# Shaping a minibinder against a LuxR family regulator

Our starting design was a 64-residue minibinder made of two helices joined by a short loop, set against a LuxR family transcriptional regulator from Micromonosporaceae.

Target sequence: MTGAEPLAGPPAVRWIVASMGECAVALTGLERGGYHPARGFSAVGPVRPVVLRYGPVVDSRGADLVLRIAARGGSVLAVLDPAGTLGRSLAVALRRCGPVRLGVDRGGQPVPGAGQPAVEDSRVLDRLVPEQRALLNRLANGETIAAAAAAEFLSLRTANRRIAQVRHLLGVHTTRDAVRIYLRQRPPGDG

Starting design: SEEVLENFLENFSRLLKHAYLMVKHFSPEETLSYVSKDFKKIVEMFIEDLINEAEEELEEGGGQ

Predicted structure:
């Protein structure tokens, strides 16, 4: 399989986070893991996985600099909206260099499974647990929250809590927007 | 509801943790700019959740 043996340093990291705050959380964890942060992606010398290049990426030039470091086996932590056009494009390109981490959970760890070849919308639904998807599916079919709760053998309070968690995970303000995301979710074409 | 408030407090706590960690890695100017923007978003999300909860309760209570 991957028969690579760890040598002296930690493995290369490819990580996209949505905000400077998330970046700070990721940096803190990576420093504890032995990485050496260095701000910025330009004018890099020899590339080493232990040296973590980080910073905001605001245009395609920045994304290209990130990709060049990653292609040389380096570690990168890019700050940009992973759901935006540039972020999605960068994530796809970085996956060609190796596994990609997206986002940071409450504990400061990368979101598990997020580095898969997920497209923009399908990755979001993968973060939902089966119980959350079941409830959301009923709402998408036009059931009220009360009817959906009854059908799932939940109290209304529990169903509302579960839907609020879904809204939070999906980054939306309303249940209607959560349903809209669910209904738009399709596997992208291979291509 | 209690869930909406808990989510707000969770988001606010995360913001404060981010700010604390940011002062170690970013300039004070970058940190203040981020905190100001992110706090506004957190409050807006909280208010939206409260409004949507009230609308959903009216639909349930008056929805036949």
């Amino acid at each position: 399989m991957t028969g690579a043996e760890p040598l002296a340093g930690p493995p290369a990291v490819r990580w996209i986070v949505a905000s400077m705050g998330e970046c700070a959380v990721a940096l803190t964890g990576l420093e504890r893991g032995g990485y050496h942060p260095a701000r910025g992606f330009s004018a890099v010398g020899p590339v080493r996985p232990v040296v973590l290049r980080y910073g905001p990426v605001v245009d395609s030039r920045g994304a290209d600099l990130v990709l060049r470091i990653a292609a040389r086996g380096g570690s990168v932590l890019a700050v940009l909206d992973p759901a935006g056009t540039l972020g999605r494009s960068l994530a796809v390109a970085l996956r060609r260099c190796g596994p990609v981490r997206l986002g940071v959970d409450r504990g400061g760890q990368p979101v598990p499974g997020a580095g898969q070849p997920a497209v923009e919308d399908s990755r979001v639904l993968d973060r939902l647990v089966p119980e959350q998807r079941a409830l959301l599916n009923r709402l998408a079919n036009g059931e009220t929250i009360a009817a959906a709760a009854a059908a799932e053998f939940l109290s209304l309070r529990t169903a509302n809590r579960r839907i609020a968690q879904v809204r939070h995970l999906l980054g939306v303000h309303t249940t209607r927007d959560a349903v809209r995301i669910y209904l738009r979710q399709r596997p992208p074409g291979d291509g | 509801s209690e869930e909406v408030l808990e989510n707000f407090l969770e988001n606010f706590s995360r913001l404060l943790k981010h700010a604390y960690l940011m002062v170690k890695h970013f300039s004070p100017e970058e940190t203040l700019s981020y905190v100001s923007k992110d706090f506004k978003k957190i409050v807006e999300m909280f208010i939206e959740d409260l409004i949507n909860e009230a609308e959903e309760e009216l639909e349930e209570g008056g929805g036949q």

The binder's His18, Leu21, Met22 and His25, on its first helix, lay along the target helix running from Met20 to Glu31. Phe26, in the binder's loop, nestled among the target's Met20, Cys23, Ala24, Leu27, Arg39 and Tyr54. From the second helix, Glu30 formed a salt bridge with target Arg39 and Tyr34 covered target residues 19 to 21. Farther along, binder Asn52, Glu55 and Glu56 reached target Thr174, Arg176 and Thr175, respectively.

Every structure and every verdict on binding here came from computation, not from experiment. In each round, a script mutated the running best, and the variant was compared with it.

## Along the two helices

Round 1 combined Glu48Asp and Glu55Gln on the second helix, and the variant was predicted to preserve affinity. Position 48 had no steady contact with either side chain. Neutral Gln55 gave up the salt bridge to target Arg176 and the pose shifted, which suggested that this bridge was dispensable. We kept the starting design.

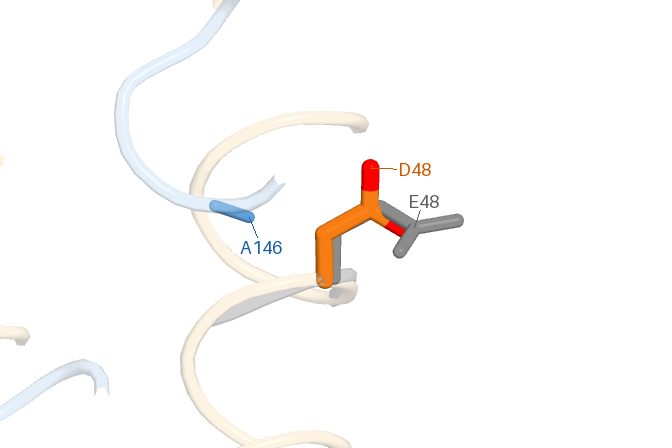
Glu48Asp near target Ala146, with the old binder laid onto the new pose, the old side chain in gray, the new one in orange and target residues in blue. Only one of the repeated predictions is pictured each time, with dashes for its possible hydrogen bonds; the description keeps to bonds found in a majority of the models.

Following Leu21Arg and Asn52Glu in round 2, predicted binding was greatly reduced. Binder Leu21 had rested on target Ala24 and Val25, and Asn52 on target Thr174, but the variant had no reliable pose. A charged arginine would plausibly suit that small hydrophobic patch poorly, although the two mutations were not separated. Both were dropped.

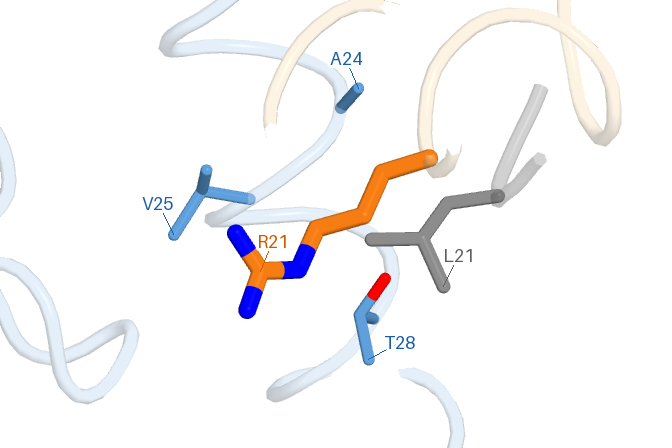
Leu21Arg with target Ala24, Val25 and Thr28.

Against the running best, round 3's Glu10Asp tied on predicted affinity. On the first helix, Glu10 had only grazed target Arg106, whereas the shorter aspartate formed a salt bridge with it in a shifted pose. Exposed charge pairs often gain little over contact with water, which may explain the tie. Glu10 stayed.

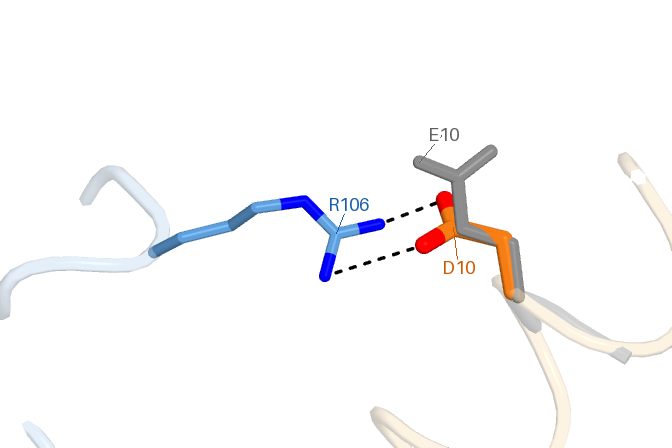
Glu10Asp with target Arg106, the old binder laid onto the new pose.

## Around the binder's loop

In round 4, our calculations indicated that His25Tyr strongly favored complex formation. At the end of the first helix, histidine had leaned only on target Leu27. Tyrosine packed against target Ala24, Leu27, Pro37 and Tyr54, hydrogen-bonded to Glu31 and made a backbone hydrogen bond with Tyr54. As the pose shifted, binder Lys24 also gained a salt bridge to target Glu31. The larger ring apparently filled a hydrophobic site whose polar rim could satisfy a hydroxyl. This became the running best.

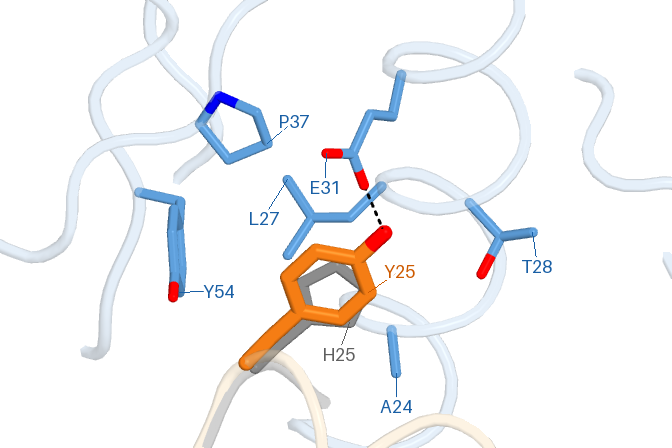
His25Tyr with target Ala24, Leu27, Thr28, Glu31, Pro37 and Tyr54, the old binder laid onto the new pose.

Next to the running best, round 5's variant, Phe26Tyr with Glu30Asp, was predicted to bind far worse. Binder Phe26 had sat among target Met20, Cys23, Arg39 and Tyr54, while Glu30 had touched Met20 and paired with Arg39. The variant could not be placed with confidence. An added hydroxyl may have crowded the pocket, or the shorter acid may have fallen short of the arginine. Neither mutation was kept.

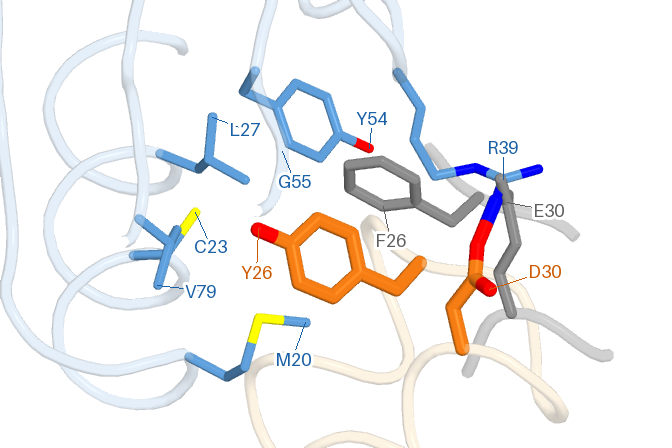
Phe26Tyr and Glu30Asp with target Met20, Cys23, Leu27, Arg39, Tyr54, Gly55 and Val79.

Round 6's Phe26His was predicted to lower affinity sharply. No dependable pose emerged, and this time the loop position alone was responsible. Histidine is smaller and more polar than phenylalanine, so we inferred that the pocket by target Met20 and Cys23 preferred a fully nonpolar ring. Phe26 remained.

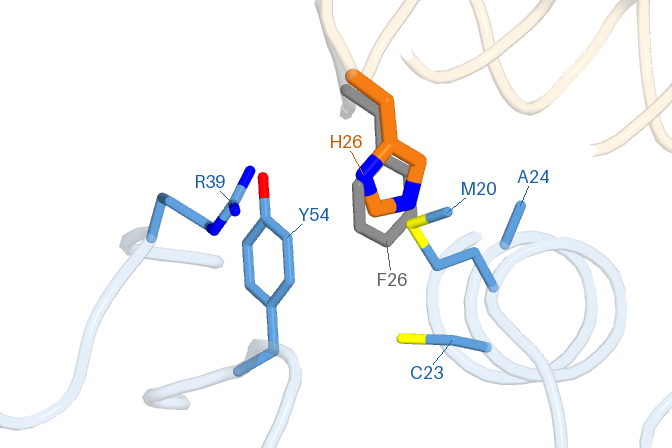
Phe26His with target Met20, Cys23, Ala24, Arg39 and Tyr54, the variant laid onto the earlier design's pose.

## The first helix and its neighbors

Following Arg14Tyr and His18Glu in round 7, predicted binding was enhanced. Binder Arg14 had made no lasting contact, but Tyr14 packed on target Arg106, while Glu18 lay against target Gly21 as histidine had. The pose shifted, with binder Asn11 hydrogen-bonding to Arg106, and binder Glu56 packing on target Arg157 and hydrogen-bonding to Asn160. An aromatic ring is a plausible partner for arginine, where another arginine would be repelled, but the gain belonged to the pair. Both mutations were carried forward.

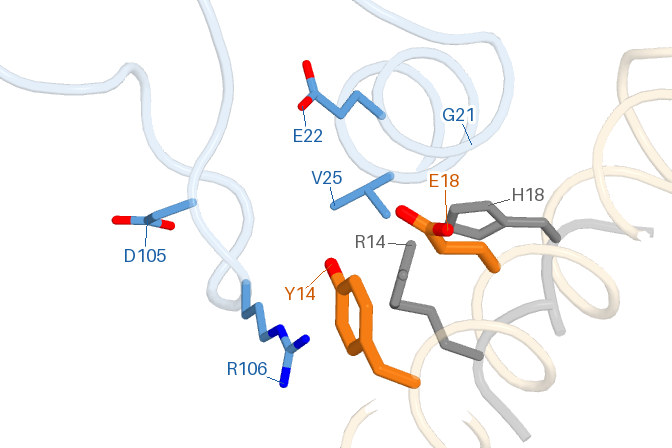
Arg14Tyr and His18Glu with target Gly21, Glu22, Val25, Asp105 and Arg106.

Against the running best, round 8's Met22Leu with Asn52Gln lost heavily on predicted affinity. Leu22 covered target Met20, Gly21 and Ala24, just as methionine had. Binder Asn52 had by now settled on target Asn160, whereas Gln52 only brushed Arg167. In the shifted pose, binder Tyr25 gained packing on target Glu31 and Tyr34 on Met20, but Glu30 left Met20, and Glu56 lost its packing on Arg157 and its hydrogen bond to Asn160. Either branched leucine or longer glutamine could have unsettled the fit, and we kept neither.

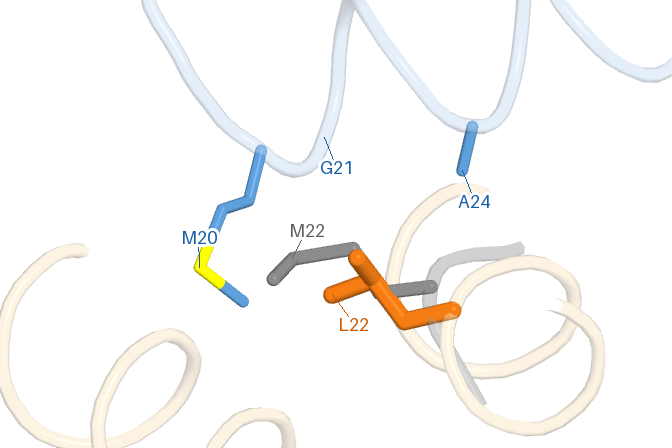
Met22Leu with target Met20, Gly21 and Ala24.

In round 9, our calculations indicated that Glu55Arg with Glu59Asp was neutral toward complex formation. Near the end of the second helix, Glu55 had skimmed target Leu156 and Glu59 had packed on it. Neither replacement held a contact, and binder Glu56 lost its packing on target Arg157 and Asn160. This edge seemed to contribute little, and the running best stood.

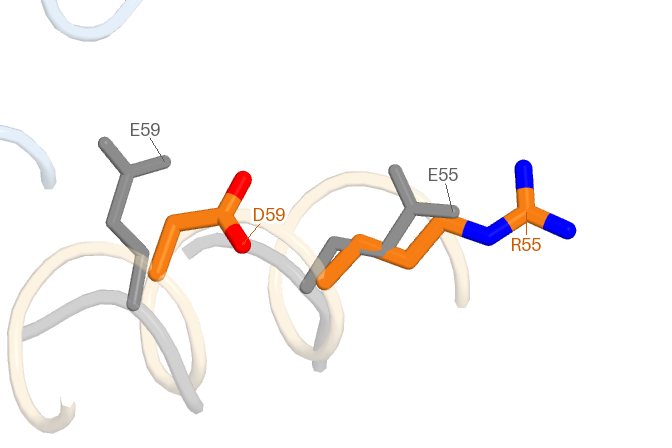
Glu55Arg and Glu59Asp, the old binder laid onto the new pose, with no target residue close enough to be drawn.

Next to the running best, round 10's Met22Trp with Glu44Asn was predicted to bind far worse, and no trustworthy pose was found. Binder Glu44 had no steady contact, so suspicion fell on position 22, though it was not tested alone. Flexible methionine had lain against target Met20, Gly21 and Ala24, where a rigid, bulky indole might not fit. Both mutations were discarded.

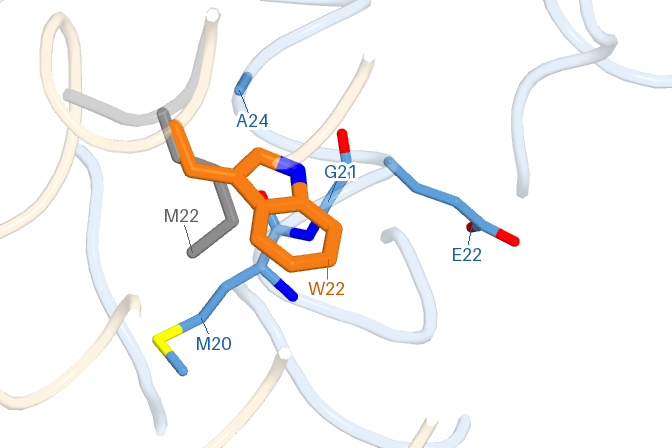
Met22Trp with target Met20, Gly21, Glu22 and Ala24, the variant laid onto the earlier design's pose.

Round 11's variant, Leu21Ile with Phe26Gln, was predicted to lower affinity greatly. It too lacked a reliable pose. Glutamine put a polar amide in place of the ring that had filled the pocket by target Met20 and Cys23, echoing the trouble with histidine. Isoleucine's different branching may also have disturbed packing on target Ala24 and Val25. We retained Leu21 and Phe26.

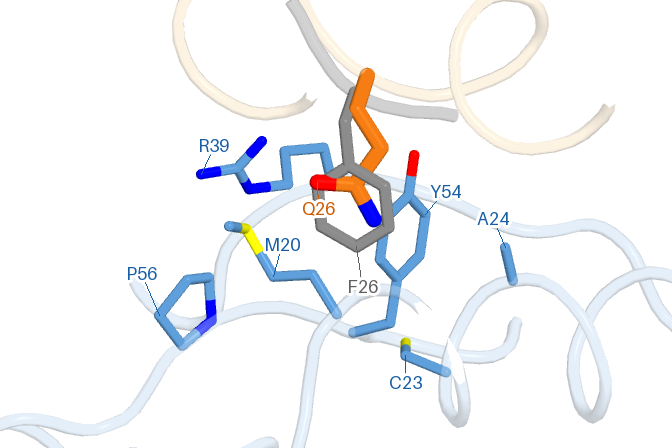
Phe26Gln with target Met20, Cys23, Ala24, Arg39, Tyr54 and Pro56, the variant laid onto the earlier design's pose.

Following Tyr14Arg and Gly63Asn in round 12, predicted binding was reduced. The restored arginine lost tyrosine's contact with target Arg106. The pose shifted, binder Asn11 lost its hydrogen bond to Arg106, and binder Glu56 let go of target Asn160. Position 63, near the binder's tail, made no steady contact either way, so the result supported a role for Tyr14 without isolating it. The variant was set aside.

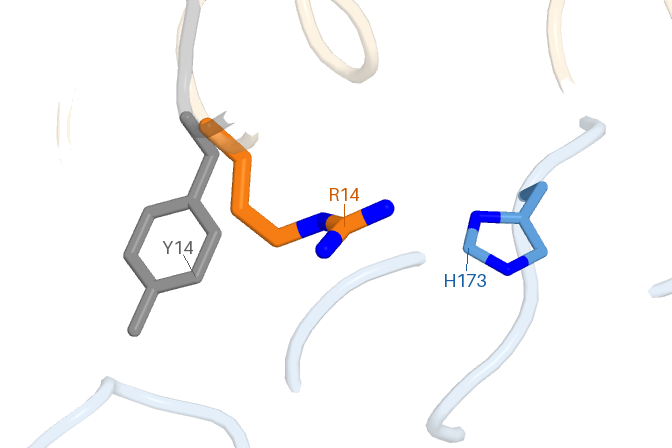
Tyr14Arg with target His173, the old binder laid onto the new pose.

## The charged margins

Against the running best, round 13's Asp49Glu tied on predicted affinity. On the second helix, Asp49 had formed a salt bridge with target Arg167, while the longer glutamate found no steady partner. The pose shifted and binder Glu56 lost its hold on target Asn160, apparently at little cost. Asp49 stayed.

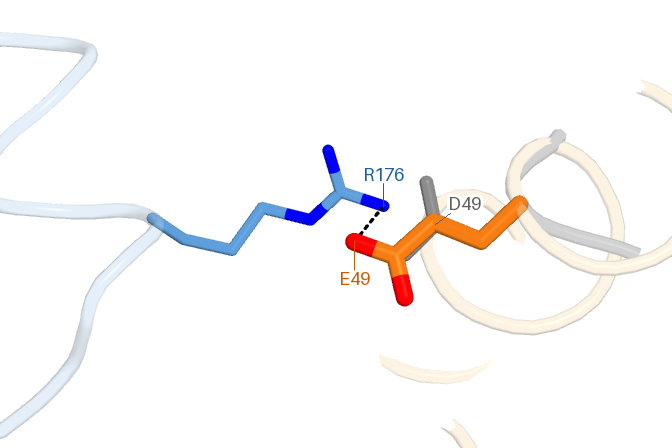
Asp49Glu with target Arg176, the old binder laid onto the new pose.

In round 14, our calculations indicated that Glu10Arg was neutral toward complex formation. Both side chains merely grazed target Arg106, although binder Glu56 lost its packing on target Arg157 and its hydrogen bond to Asn160. With aspartate and now arginine tolerated, charge at position 10 seemed unimportant. We kept the glutamate.

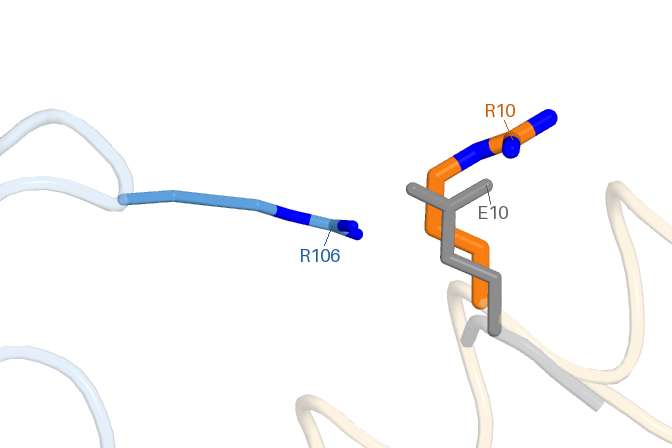
Glu10Arg with target Arg106.

Next to the running best, round 15's Asp38Glu variant was predicted to bind better. Neither side chain at this second-helix position touched the target steadily, so the contacts did not explain the gain. Glutamate generally suits a helix better than aspartate, which was one possible reason. This became the running best.

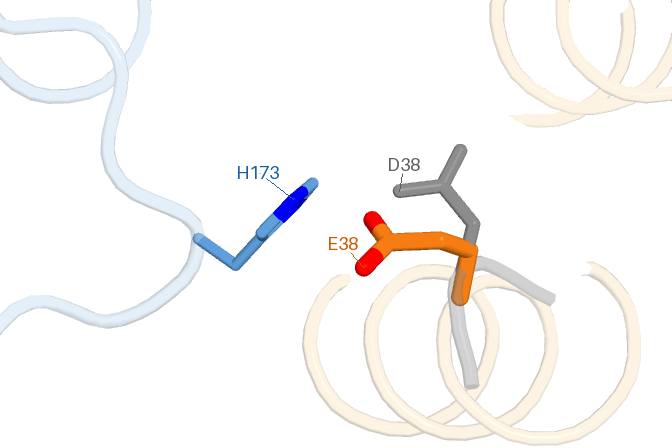
Asp38Glu with target His173.

Round 16's variant, Lys24Arg with Asp49Glu, was predicted to preserve affinity. Binder Arg24 kept lysine's salt bridge to target Glu31, suggesting that either positive side chain could serve. Glu49 again gave up the bridge to target Arg167, and the pose shifted. Neither mutation was adopted.

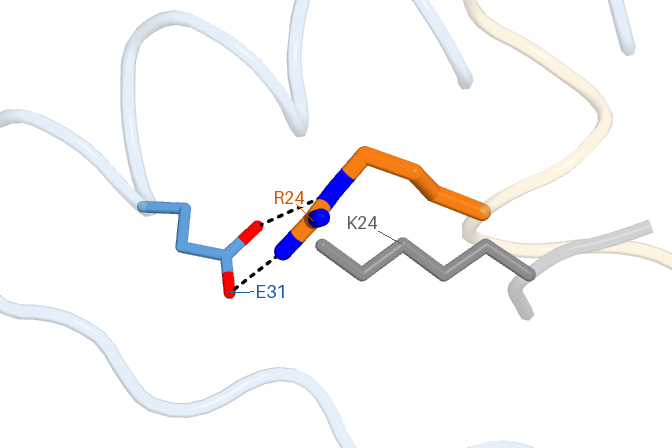
Lys24Arg with target Glu31.

Following Asp49Glu alone in round 17, now alongside Glu38, predicted binding was essentially unaltered. The salt bridge to target Arg167 disappeared once more, reinforcing the inference that it was optional. The running best stood.

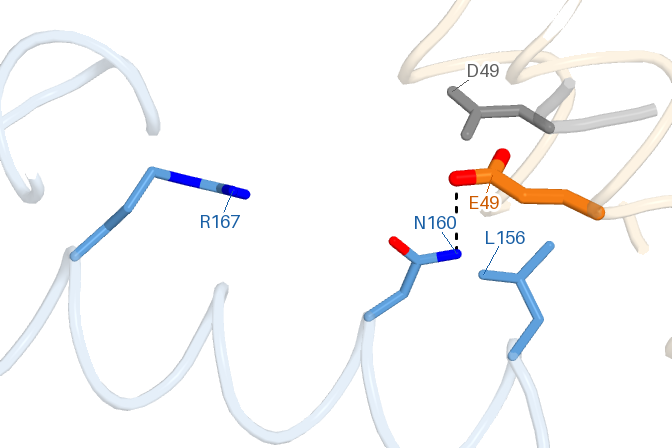
Asp49Glu with target Leu156, Asn160 and Arg167.

## The whole interface

The best design overall came from round 15 and carried Arg14Tyr, His18Glu, His25Tyr and Asp38Glu. It had a confidently modelled interface and was predicted to bind far better than the start.

Final design: SEEVLENFLENFSYLLKEAYLMVKYFSPEETLSYVSKEFKKIVEMFIEDLINEAEEELEEGGGQ

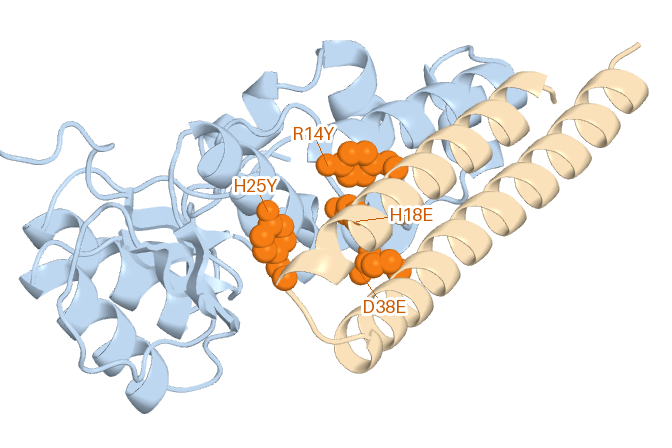
The final complex, with the target in pale blue, the binder in pale orange and the side chains that differ from the start as orange spheres.

For this target, the predictions favored two neighboring aromatic residues on the binder: tyrosine at 25, packing by target Leu27, Pro37 and Tyr54 while hydrogen-bonding to Glu31, and phenylalanine at 26, in the pocket by target Met20 and Cys23. They also favored keeping Leu21 and Met22 against the target helix and Glu30 opposite target Arg39, though these were only changed alongside other positions. Tyr14 against target Arg106, introduced with Glu18, was favored too, as was Glu38 for reasons that remained unclear. Lysine or arginine served at binder position 24.

The predictions argued most directly against a more polar side chain at binder position 26. With less certainty, they argued against charge at 21, branching or bulk at 22, arginine at 14, and replacing Asn52. The binder's outlying charges at 10, 48, 49, 55 and 59 tolerated the changes tried, so the models favored securing the closely packed center over adding salt bridges at its edges.